# Changing an antibody Fv against RNA polymerase subunit epsilon

The target is DNA-directed RNA polymerase subunit epsilon from Gemella: MPVFKVFYQANNKEIPVRENTEVLYVEANNTPEVVKYVEDKNYNLEFVQELSEQYLKFEKESVNFKLEKING

The starting binder is an antibody Fv: VH: EVQLLESGGGLVQPGGSLRLSCAASGFTFSRYDMNWVRQAPGKGLEWVSSIEPFGGATYYADSLKGRFTISRDNSKNTLYLQMNSLRAEDTAVYYCARQEDLSLDIWGQGTLVTVSS VL: QSVLTQPPSASGTPGQRVTISCTGTSSNIGIGNVVSWYQQLPGTAPKLLIYGNNRRPSGVPNRFSGSKSGTSASLAISGLRSEDFADYYCGTLVSNPISVVFGGGTRLEIK

Folding the sequences together gives this model.
Amino acid sequence: MPVFKVFYQANNKEIPVRENTEVLYVEANNTPEVVKYVEDKNYNLEFVQELSEQYLKFEKESVNFKLEKING
Amino acid sequence: EVQLLESGGGLVQPGGSLRLSCAASGFTFSRYDMNWVRQAPGKGLEWVSSIEPFGGATYYADSLKGRFTISRDNSKNTLYLQMNSLRAEDTAVYYCARQEDLSLDIWGQGTLVTVSS
Amino acid sequence: QSVLTQPPSASGTPGQRVTISCTGTSSNIGIGNVVSWYQQLPGTAPKLLIYGNNRRPSGVPNRFSGSKSGTSASLAISGLRSEDFADYYCGTLVSNPISVVFGGGTRLEIK
Repeated sequence: MPVFKVFYQANNKEIPVRENTEVLYVEANNTPEVVKYVEDKNYNLEFVQELSEQYLKFEKESVNFKLEKING
Repeated sequence: EVQLLESGGGLVQPGGSLRLSCAASGFTFSRYDMNWVRQAPGKGLEWVSSIEPFGGATYYADSLKGRFTISRDNSKNTLYLQMNSLRAEDTAVYYCARQEDLSLDIWGQGTLVTVSS
Repeated sequence: QSVLTQPPSASGTPGQRVTISCTGTSSNIGIGNVVSWYQQLPGTAPKLLIYGNNRRPSGVPNRFSGSKSGTSASLAISGLRSEDFADYYCGTLVSNPISVVFGGGTRLEIK
């Protein structure tokens, strides 16, 4: 199942637009599922990137890597 | 200081080939998506190609039709563009650019490629 | 690839405010896209001016600001100065497949 890197801002309506971009990783079937998941969290979505296997392997070695599942 | 330095431009005849290089310094090169962007004389910016960190996937503008190949050598902190079957419309200044925060945050000064008989 | 539309030129007088528009579609300036702006002074390489729709890199004066609404984006420059004479490009990173798309550029003249 593909893994997507999601770039977003959490404070979409409460704070001036100077917030840093945040990243989350989600396992999903396709990009529309990811977009809905992010929108249901009320995040400002900035970009969705399906990760290649090599890129995912590198990201998994990150200190703060955490994989989310849409149904979990 | 973060820097990108392009080289390898020059005059080449139509149908010829040229290899551009971009030397990176001041940052961990292998961790960044890298891009080539070109600008024909008097014209706007045109994205050419990008490559993922660690030599992952490559992406190309449709207009290139497989004539160009992007690559990187992370041990030499160098980005490359192999250009084959060159045409007059490929005449441009070619910039390399680092990608961060969904934007091209650091640019080189460019190298001129002229394709002319 | 998608096309971003900018006016070919804009002008203002010193001290005034000018805006430069960038119009796209839902596939390049929509949900899941952010807009960046680049300044290109005569004879120089482009320089990142705005990223993430409205953020400024270190060293960019706060008189430059960006915004995005719907499928359009805007660069605003307040307190115009003669050194703002340049070409300005909007750009987006697009997925599926990955690509970068630029607007046609806007030449800003200071009268």

Binder residues are marked HC (heavy chain) or LC (light chain), and numbering runs sequentially along each chain. All structures and binding outcomes here are computed predictions, not measurements.

The site spans a target strand carrying Glu46 and Phe47, a helix carrying Tyr55 and Phe58, and a loop around Thr21. At the start, CDR-L1, CDR-L3 and CDR-H3 meet the strand, CDR-H1 and CDR-H2 meet the helix, and CDR-L2 reaches the loop.

## The Phe47 strand and the Thr21 loop

The first variant changes LC asparagine 54 to lysine, LC arginine 56 to asparagine and LC leucine 93 to phenylalanine. Only LC Leu93 has a steady partner, target Phe47. The result is a large predicted loss, with no reliable placement of the Fv. A bigger side chain may crowd Phe47, though the changes cannot be separated.

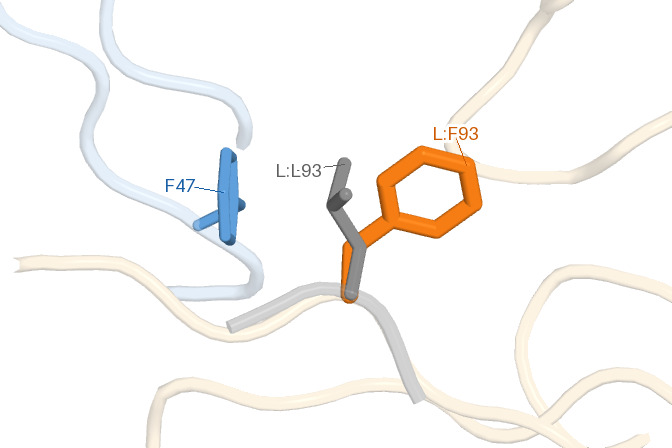
LC leucine 93 to phenylalanine beside target Phe47, with the old side chain gray, the new one orange and the target blue. Dashes in these pictures mark polar contacts in a single prediction; the description keeps to bonds found in a majority of the models.

Again from the start, a variant combines HC phenylalanine 54 to valine, HC glycine 56 to serine and LC arginine 55 to serine. HC Phe54 rests on target Phe58, and HC Gly56 grazes Gln54. LC Arg55 hydrogen-bonds to target Thr21 and the Glu19 backbone, and forms a salt bridge with Glu46. A large predicted loss follows, without a dependable pose. Removing the arginine's polar network is a plausible cause.

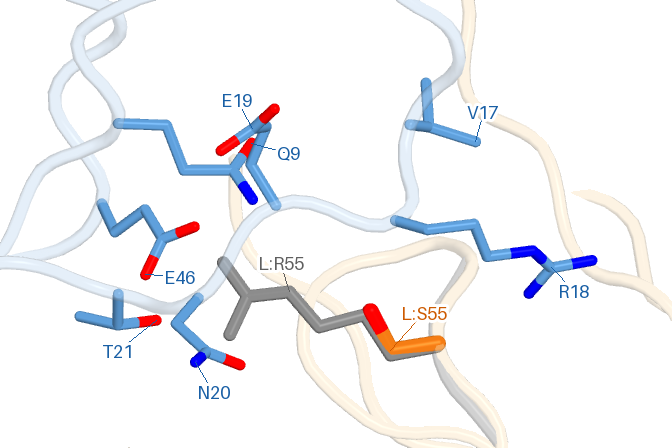
LC arginine 55 to serine, overlaid on the earlier pose, near target Glu19, Thr21 and Glu46.

## CDR-H2 and the Phe58 helix

The next variant changes HC phenylalanine 54 to methionine and LC asparagine 96 to aspartate. The old residues lie against target Phe58 and just reach Thr31, respectively. This is a predicted gain, and it becomes the current lead. HC Met54 contacts both Gln54 and Phe58, and LC Asp96 hydrogen-bonds to Thr31, although LC Arg55 gives up its bond to Glu19. Either the flexible packing or the new hydrogen bond could be responsible.

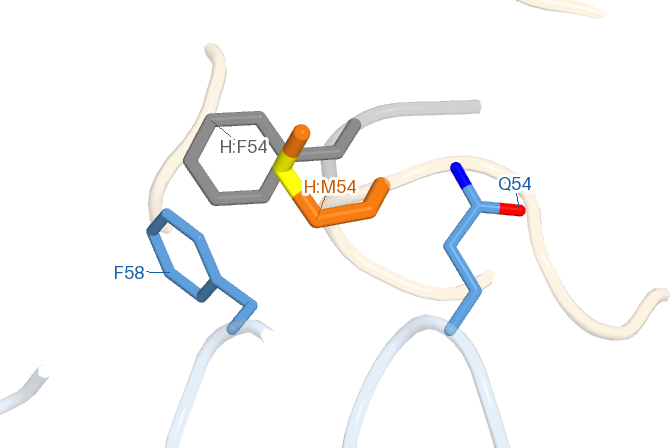
HC phenylalanine 54 to methionine, with target Gln54 and Phe58.

Onto this lead go HC methionine 54 to leucine, HC tyrosine 59 to valine and LC isoleucine 98 to threonine. The methionine covers target Gln54 and Phe58, the tyrosine brushes Glu50, and the isoleucine touches Phe47 and Gln49. A predicted gain carries all three forward. HC Leu54 keeps both partners, HC Val59 has no lasting contact, and LC Thr98 keeps Phe47. Elsewhere, HC Asp33 now packs against and hydrogen-bonds to target Tyr55, and HC Pro53 reaches Phe58. The more compact side chains may let the HC settle against the helix.

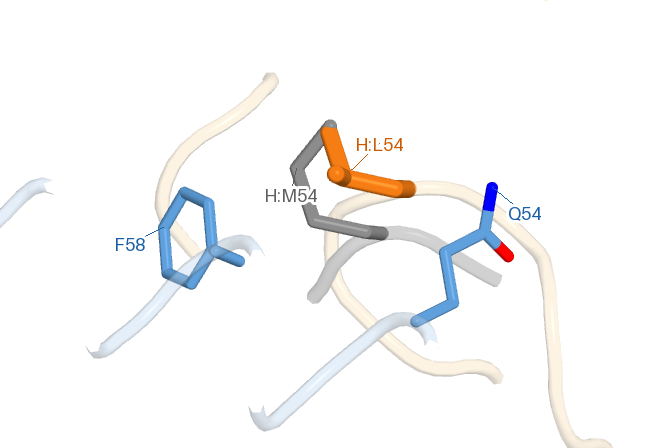
HC methionine 54 to leucine, with target Gln54 and Phe58.

HC glutamate 52 to proline is tried alone. The glutamate hydrogen-bonds to target Ser52 and leans on Tyr55. The predicted loss is large. The Fv binds in a different modelled pose, with HC Pro52 against target Phe58 and Glu61, suggesting that the glutamate helps align CDR-H2.

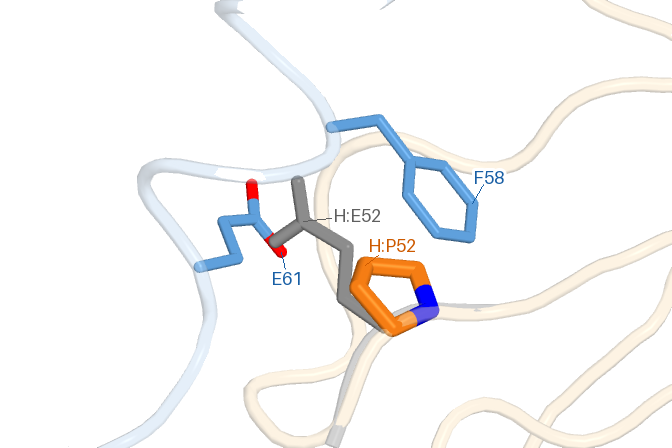
HC glutamate 52 to proline near target Phe58 and Glu61, with the old binder overlaid on the new pose.

Another variant pairs HC leucine 54 to glutamate with LC isoleucine 31 to tyrosine. The leucine sits on target Gln54 and Phe58, while the isoleucine skims Glu39 and Leu45. The pair brings a large predicted loss and no trustworthy complex. Charge against Phe58 could be costly, as could a bulky ring near Leu45.

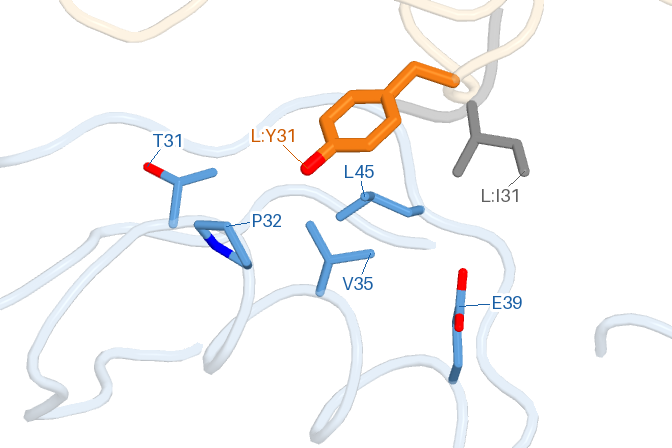
LC isoleucine 31 to tyrosine, near target Val35, Glu39 and Leu45.

## The loops around Phe47 and Phe58

In CDR-L1, a variant changes LC isoleucine 31 to leucine, LC glycine 32 to glutamate and LC valine 34 to leucine. The isoleucine lightly touches target Glu39 and Leu45, the glycine skirts Leu45 through Phe47, and the valine presses on Glu46. The outcome is a large predicted loss, with the pose unresolved. One possibility is that the new glutamate lacks room and repels Glu46.

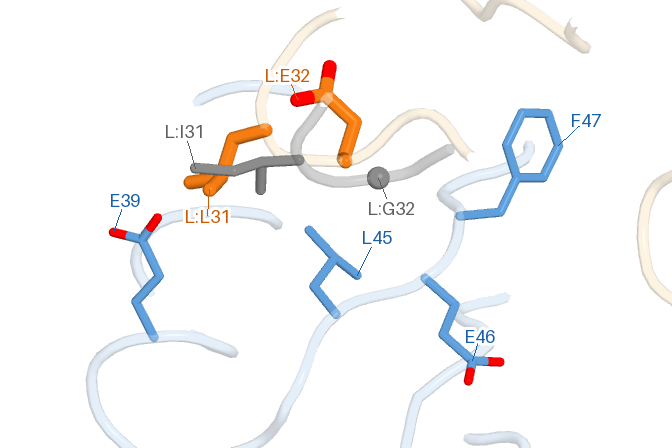
LC glycine 32 to glutamate and isoleucine 31 to leucine, with target Glu39, Leu45, Glu46 and Phe47.

Next come HC leucine 102 to proline and LC valine 94 to threonine. HC Leu102 nestles among target Phe7, Glu46 and Phe47, whereas LC Val94 hardly reaches Phe47. This gives a large predicted loss and no settled placement. Proline probably removes central packing and may distort CDR-H3, but it is not tested alone.

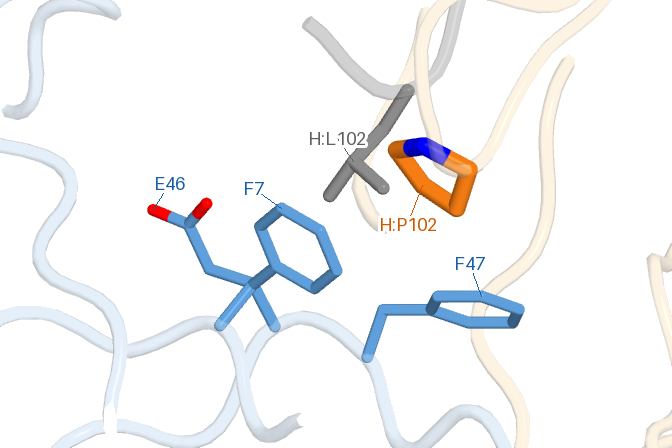
HC leucine 102 to proline, with target Phe7, Glu46 and Phe47.

A variant then combines HC arginine 31 to glutamate, LC serine 95 to histidine and LC threonine 98 to histidine. The arginine lies on target Phe58. Both LC residues contact Phe47, and the serine also hydrogen-bonds to the Val48 backbone. There is a large predicted loss, and the docking is uncertain. The histidines may overfill the space around Phe47, or the charge reversal may matter.

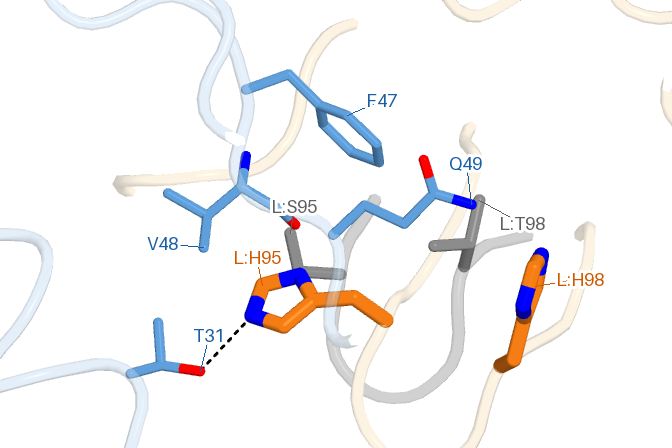
LC serine 95 to histidine and threonine 98 to histidine, with target Thr31, Phe47, Val48 and Gln49.

HC proline 53 to valine and HC leucine 54 to aspartate alter neighbours that together cover target Gln54, Tyr55 and Phe58. The variant shows a large predicted loss, with no credible pose. As with glutamate at HC position 54, an acid may suit this aromatic patch poorly, and losing the proline could also loosen the loop.

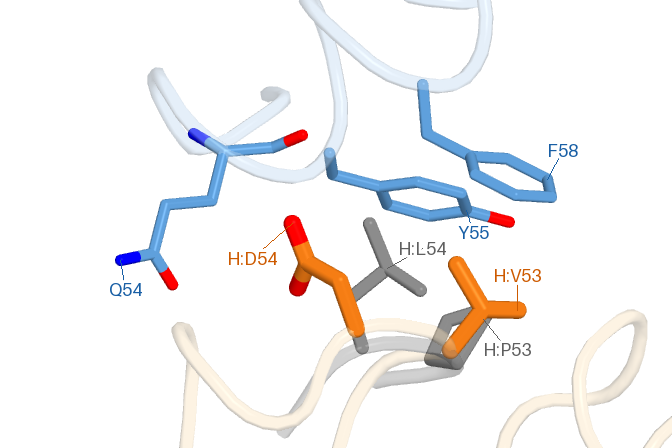
HC proline 53 to valine and leucine 54 to aspartate, with target Gln54, Tyr55 and Phe58.

In CDR-L3, LC leucine 93 to phenylalanine accompanies LC aspartate 96 to serine. The leucine contacts target Phe47, and the aspartate bonds to Thr31 while sitting near the like-charged Glu50. The predicted loss is large and the placement unreliable. Any relief of repulsion appears outweighed by crowding at Phe47 or by giving up the aspartate's bond.

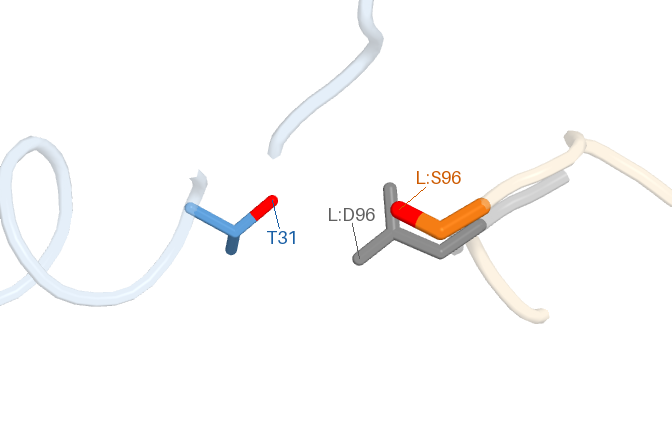
LC aspartate 96 to serine, with target Thr31.

The following variant changes HC arginine 31 to serine, LC glycine 32 to glutamate and LC leucine 93 to glycine. The old residues respectively rest on target Phe58, graze the strand and meet Phe47. A large predicted loss results, with no well-defined complex. Stripping packing from both aromatic rings could explain it, as could the acid near Glu46.

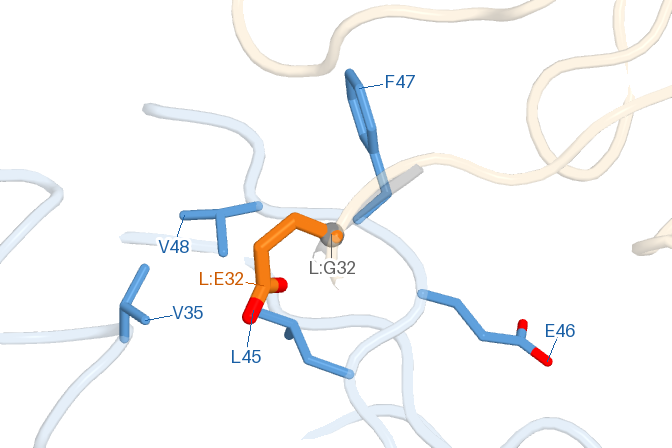
LC glycine 32 to glutamate, overlaid on the earlier pose, near target Leu45, Glu46 and Phe47.

## The LC along Leu45 to Val48

LC isoleucine 31 to leucine is now tried alone, at a position that only brushes target Glu39 and Leu45. It yields a predicted gain and becomes the current lead. LC Leu31 packs against target Val35 and Leu45, probably because branching farther from the backbone fits this hydrophobic patch better. The backbone hydrogen bond with target Glu46 passes from LC Asn33 to LC Val34, and LC Ser95 stops packing against Phe47. The earlier loss involving this change therefore likely arises from its companions at LC positions 32 and 34.

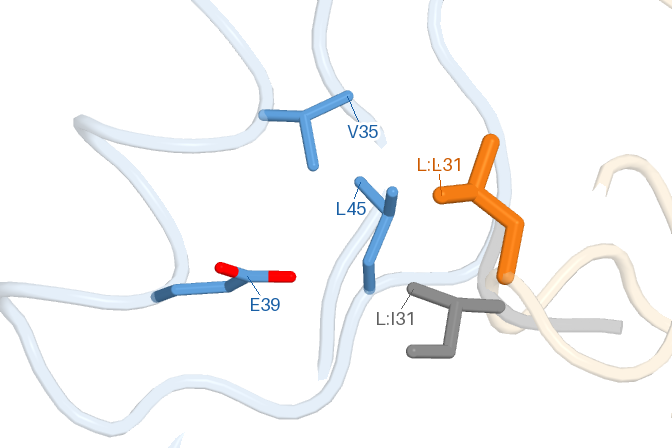
LC isoleucine 31 to leucine, with target Val35, Glu39 and Leu45.

LC serine 95 to alanine changes a residue that hydrogen-bonds to the target's Val48 backbone. The outcome is a predicted loss, though a milder one than the others so far. LC Ala95 and LC Asn33 contact Phe47, and LC Arg55 gains a salt bridge with target Glu19. These additions apparently do not repay the missing hydroxyl bond.

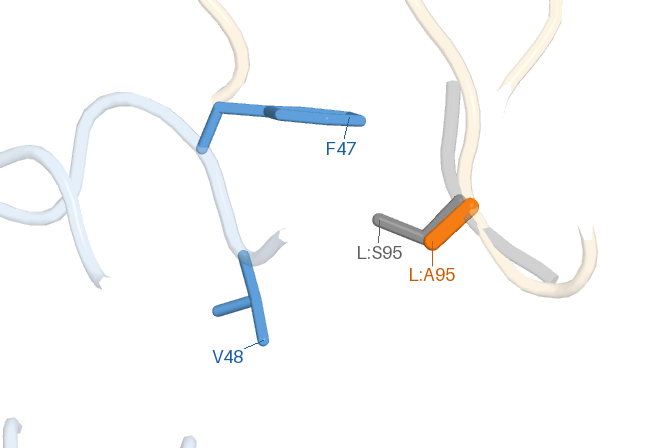
LC serine 95 to alanine, with target Phe47 and Val48.

Another variant joins HC glycine 55 to glutamine, LC valine 34 to arginine and LC arginine 55 to phenylalanine. The glycine just reaches target Gln54, the valine packs and pairs backbones with Glu46, and the arginine bonds to Thr21. Together they cause a large predicted loss, leaving the pose undetermined. Phenylalanine cannot replace the Thr21 bond, and a long side chain at LC position 34 may disturb the backbone pairing.

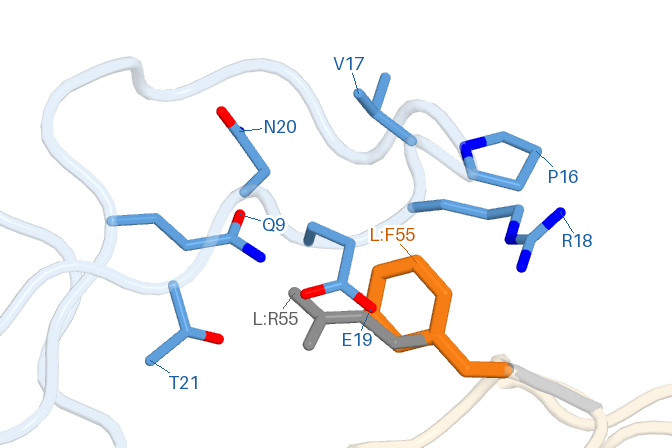
LC arginine 55 to phenylalanine, overlaid on the earlier pose, near target Glu19, Asn20 and Thr21.

## The HC along Ser52 to Phe58

HC glycine 56 to tyrosine changes a residue whose backbone now hydrogen-bonds to target Gln54. The predicted loss is large. HC Tyr56 packs against Gln54, but HC Arg31, Asp33 and Leu54 lose their packing on target Phe58, Tyr55 and Gln54, respectively. The ring seems to wedge its neighbours off the helix.

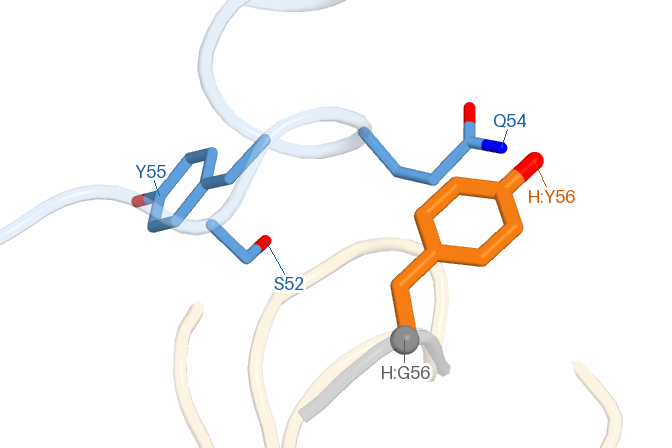
HC glycine 56 to tyrosine, with target Ser52, Gln54 and Tyr55.

HC arginine 31 to leucine is paired with LC glycine 32 to methionine. The arginine rests on target Phe58, and the glycine skims Leu45 and Glu46. A large predicted loss follows. HC Leu31 keeps Phe58, while LC Met32 finds no steady partner. HC Asp33 leaves target Tyr55 for a hydrogen bond to Gln49, and HC Pro53 loses Phe58. Either change might drive this rearrangement, and the contacts do not say which.

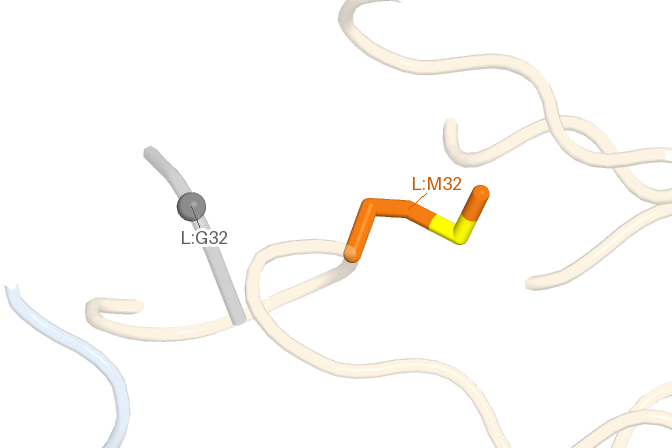
LC glycine 32 to methionine, with the old binder overlaid on the new pose and no target residue near enough to draw.

HC glutamate 52 to glutamine swaps acid for amide in the residue that bonds to target Ser52 and lies against Tyr55. It produces a large predicted loss, with no reliable pose. Since the shape is nearly unchanged, the carboxylate itself probably matters, perhaps as a stronger hydrogen-bond acceptor.

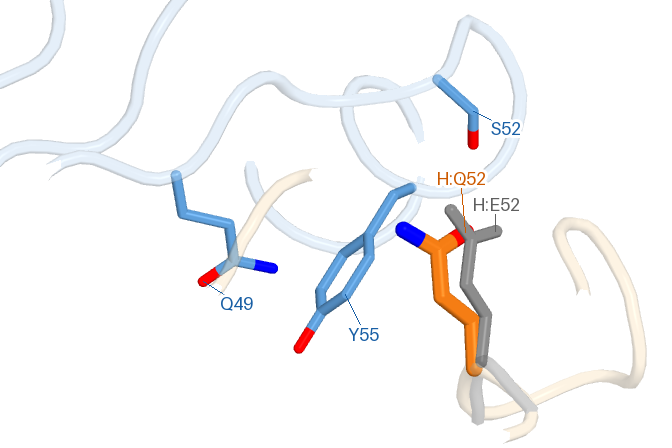
HC glutamate 52 to glutamine, overlaid on the earlier pose, with target Gln49, Ser52 and Tyr55.

## The whole interface

The best design carries HC Leu54 and Val59 with LC Leu31, Asp96 and Thr98: VH: EVQLLESGGGLVQPGGSLRLSCAASGFTFSRYDMNWVRQAPGKGLEWVSSIEPLGGATVYADSLKGRFTISRDNSKNTLYLQMNSLRAEDTAVYYCARQEDLSLDIWGQGTLVTVSS VL: QSVLTQPPSASGTPGQRVTISCTGTSSNIGLGNVVSWYQQLPGTAPKLLIYGNNRRPSGVPNRFSGSKSGTSASLAISGLRSEDFADYYCGTLVSDPTSVVFGGGTRLEIK

It shows a large predicted gain over the start, and its interface is modelled with confidence.

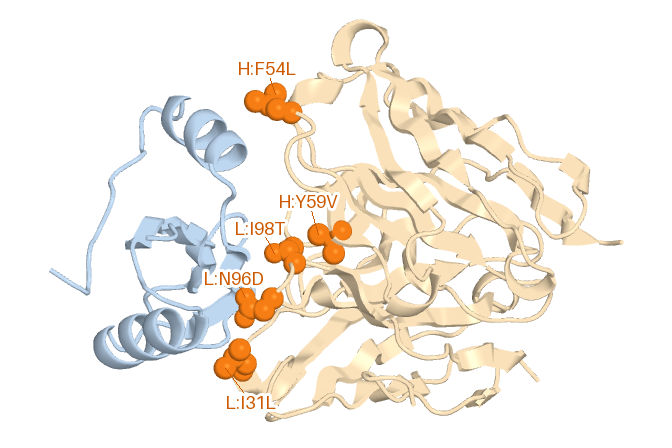
The whole final complex, with the target pale blue, the binder pale orange and side chains that differ from the start as orange spheres.

At the target helix, the predictions favor a carboxylate at HC position 52 for Ser52, HC Asp33 against Tyr55, and nonpolar packing from HC Pro53 and Leu54 around Phe58, which HC Arg31 also covers. Glycine at HC position 56 appears to leave room for this fit.

Around the target strand, they favor aliphatic side chains: HC Leu102 on Phe7 and Phe47, LC Leu93 on Phe47, LC Val34 on Glu46, and LC Leu31 on Val35 and Leu45. The small LC Thr98 also borders Phe47. Hydrogen bonds frame this packing, from LC Ser95 to the Val48 backbone, LC Asp96 to Thr31 and LC Arg55 to Thr21.

Single changes argue against losing the HC Glu52 carboxylate, removing the LC Ser95 hydroxyl or placing a bulky ring at HC position 56. Less certainly, because the changes come in groups, the predictions also disfavor acids at HC position 54, long side chains at LC position 32, and replacement of HC Arg31, HC Leu102, LC Arg55 or LC Leu93.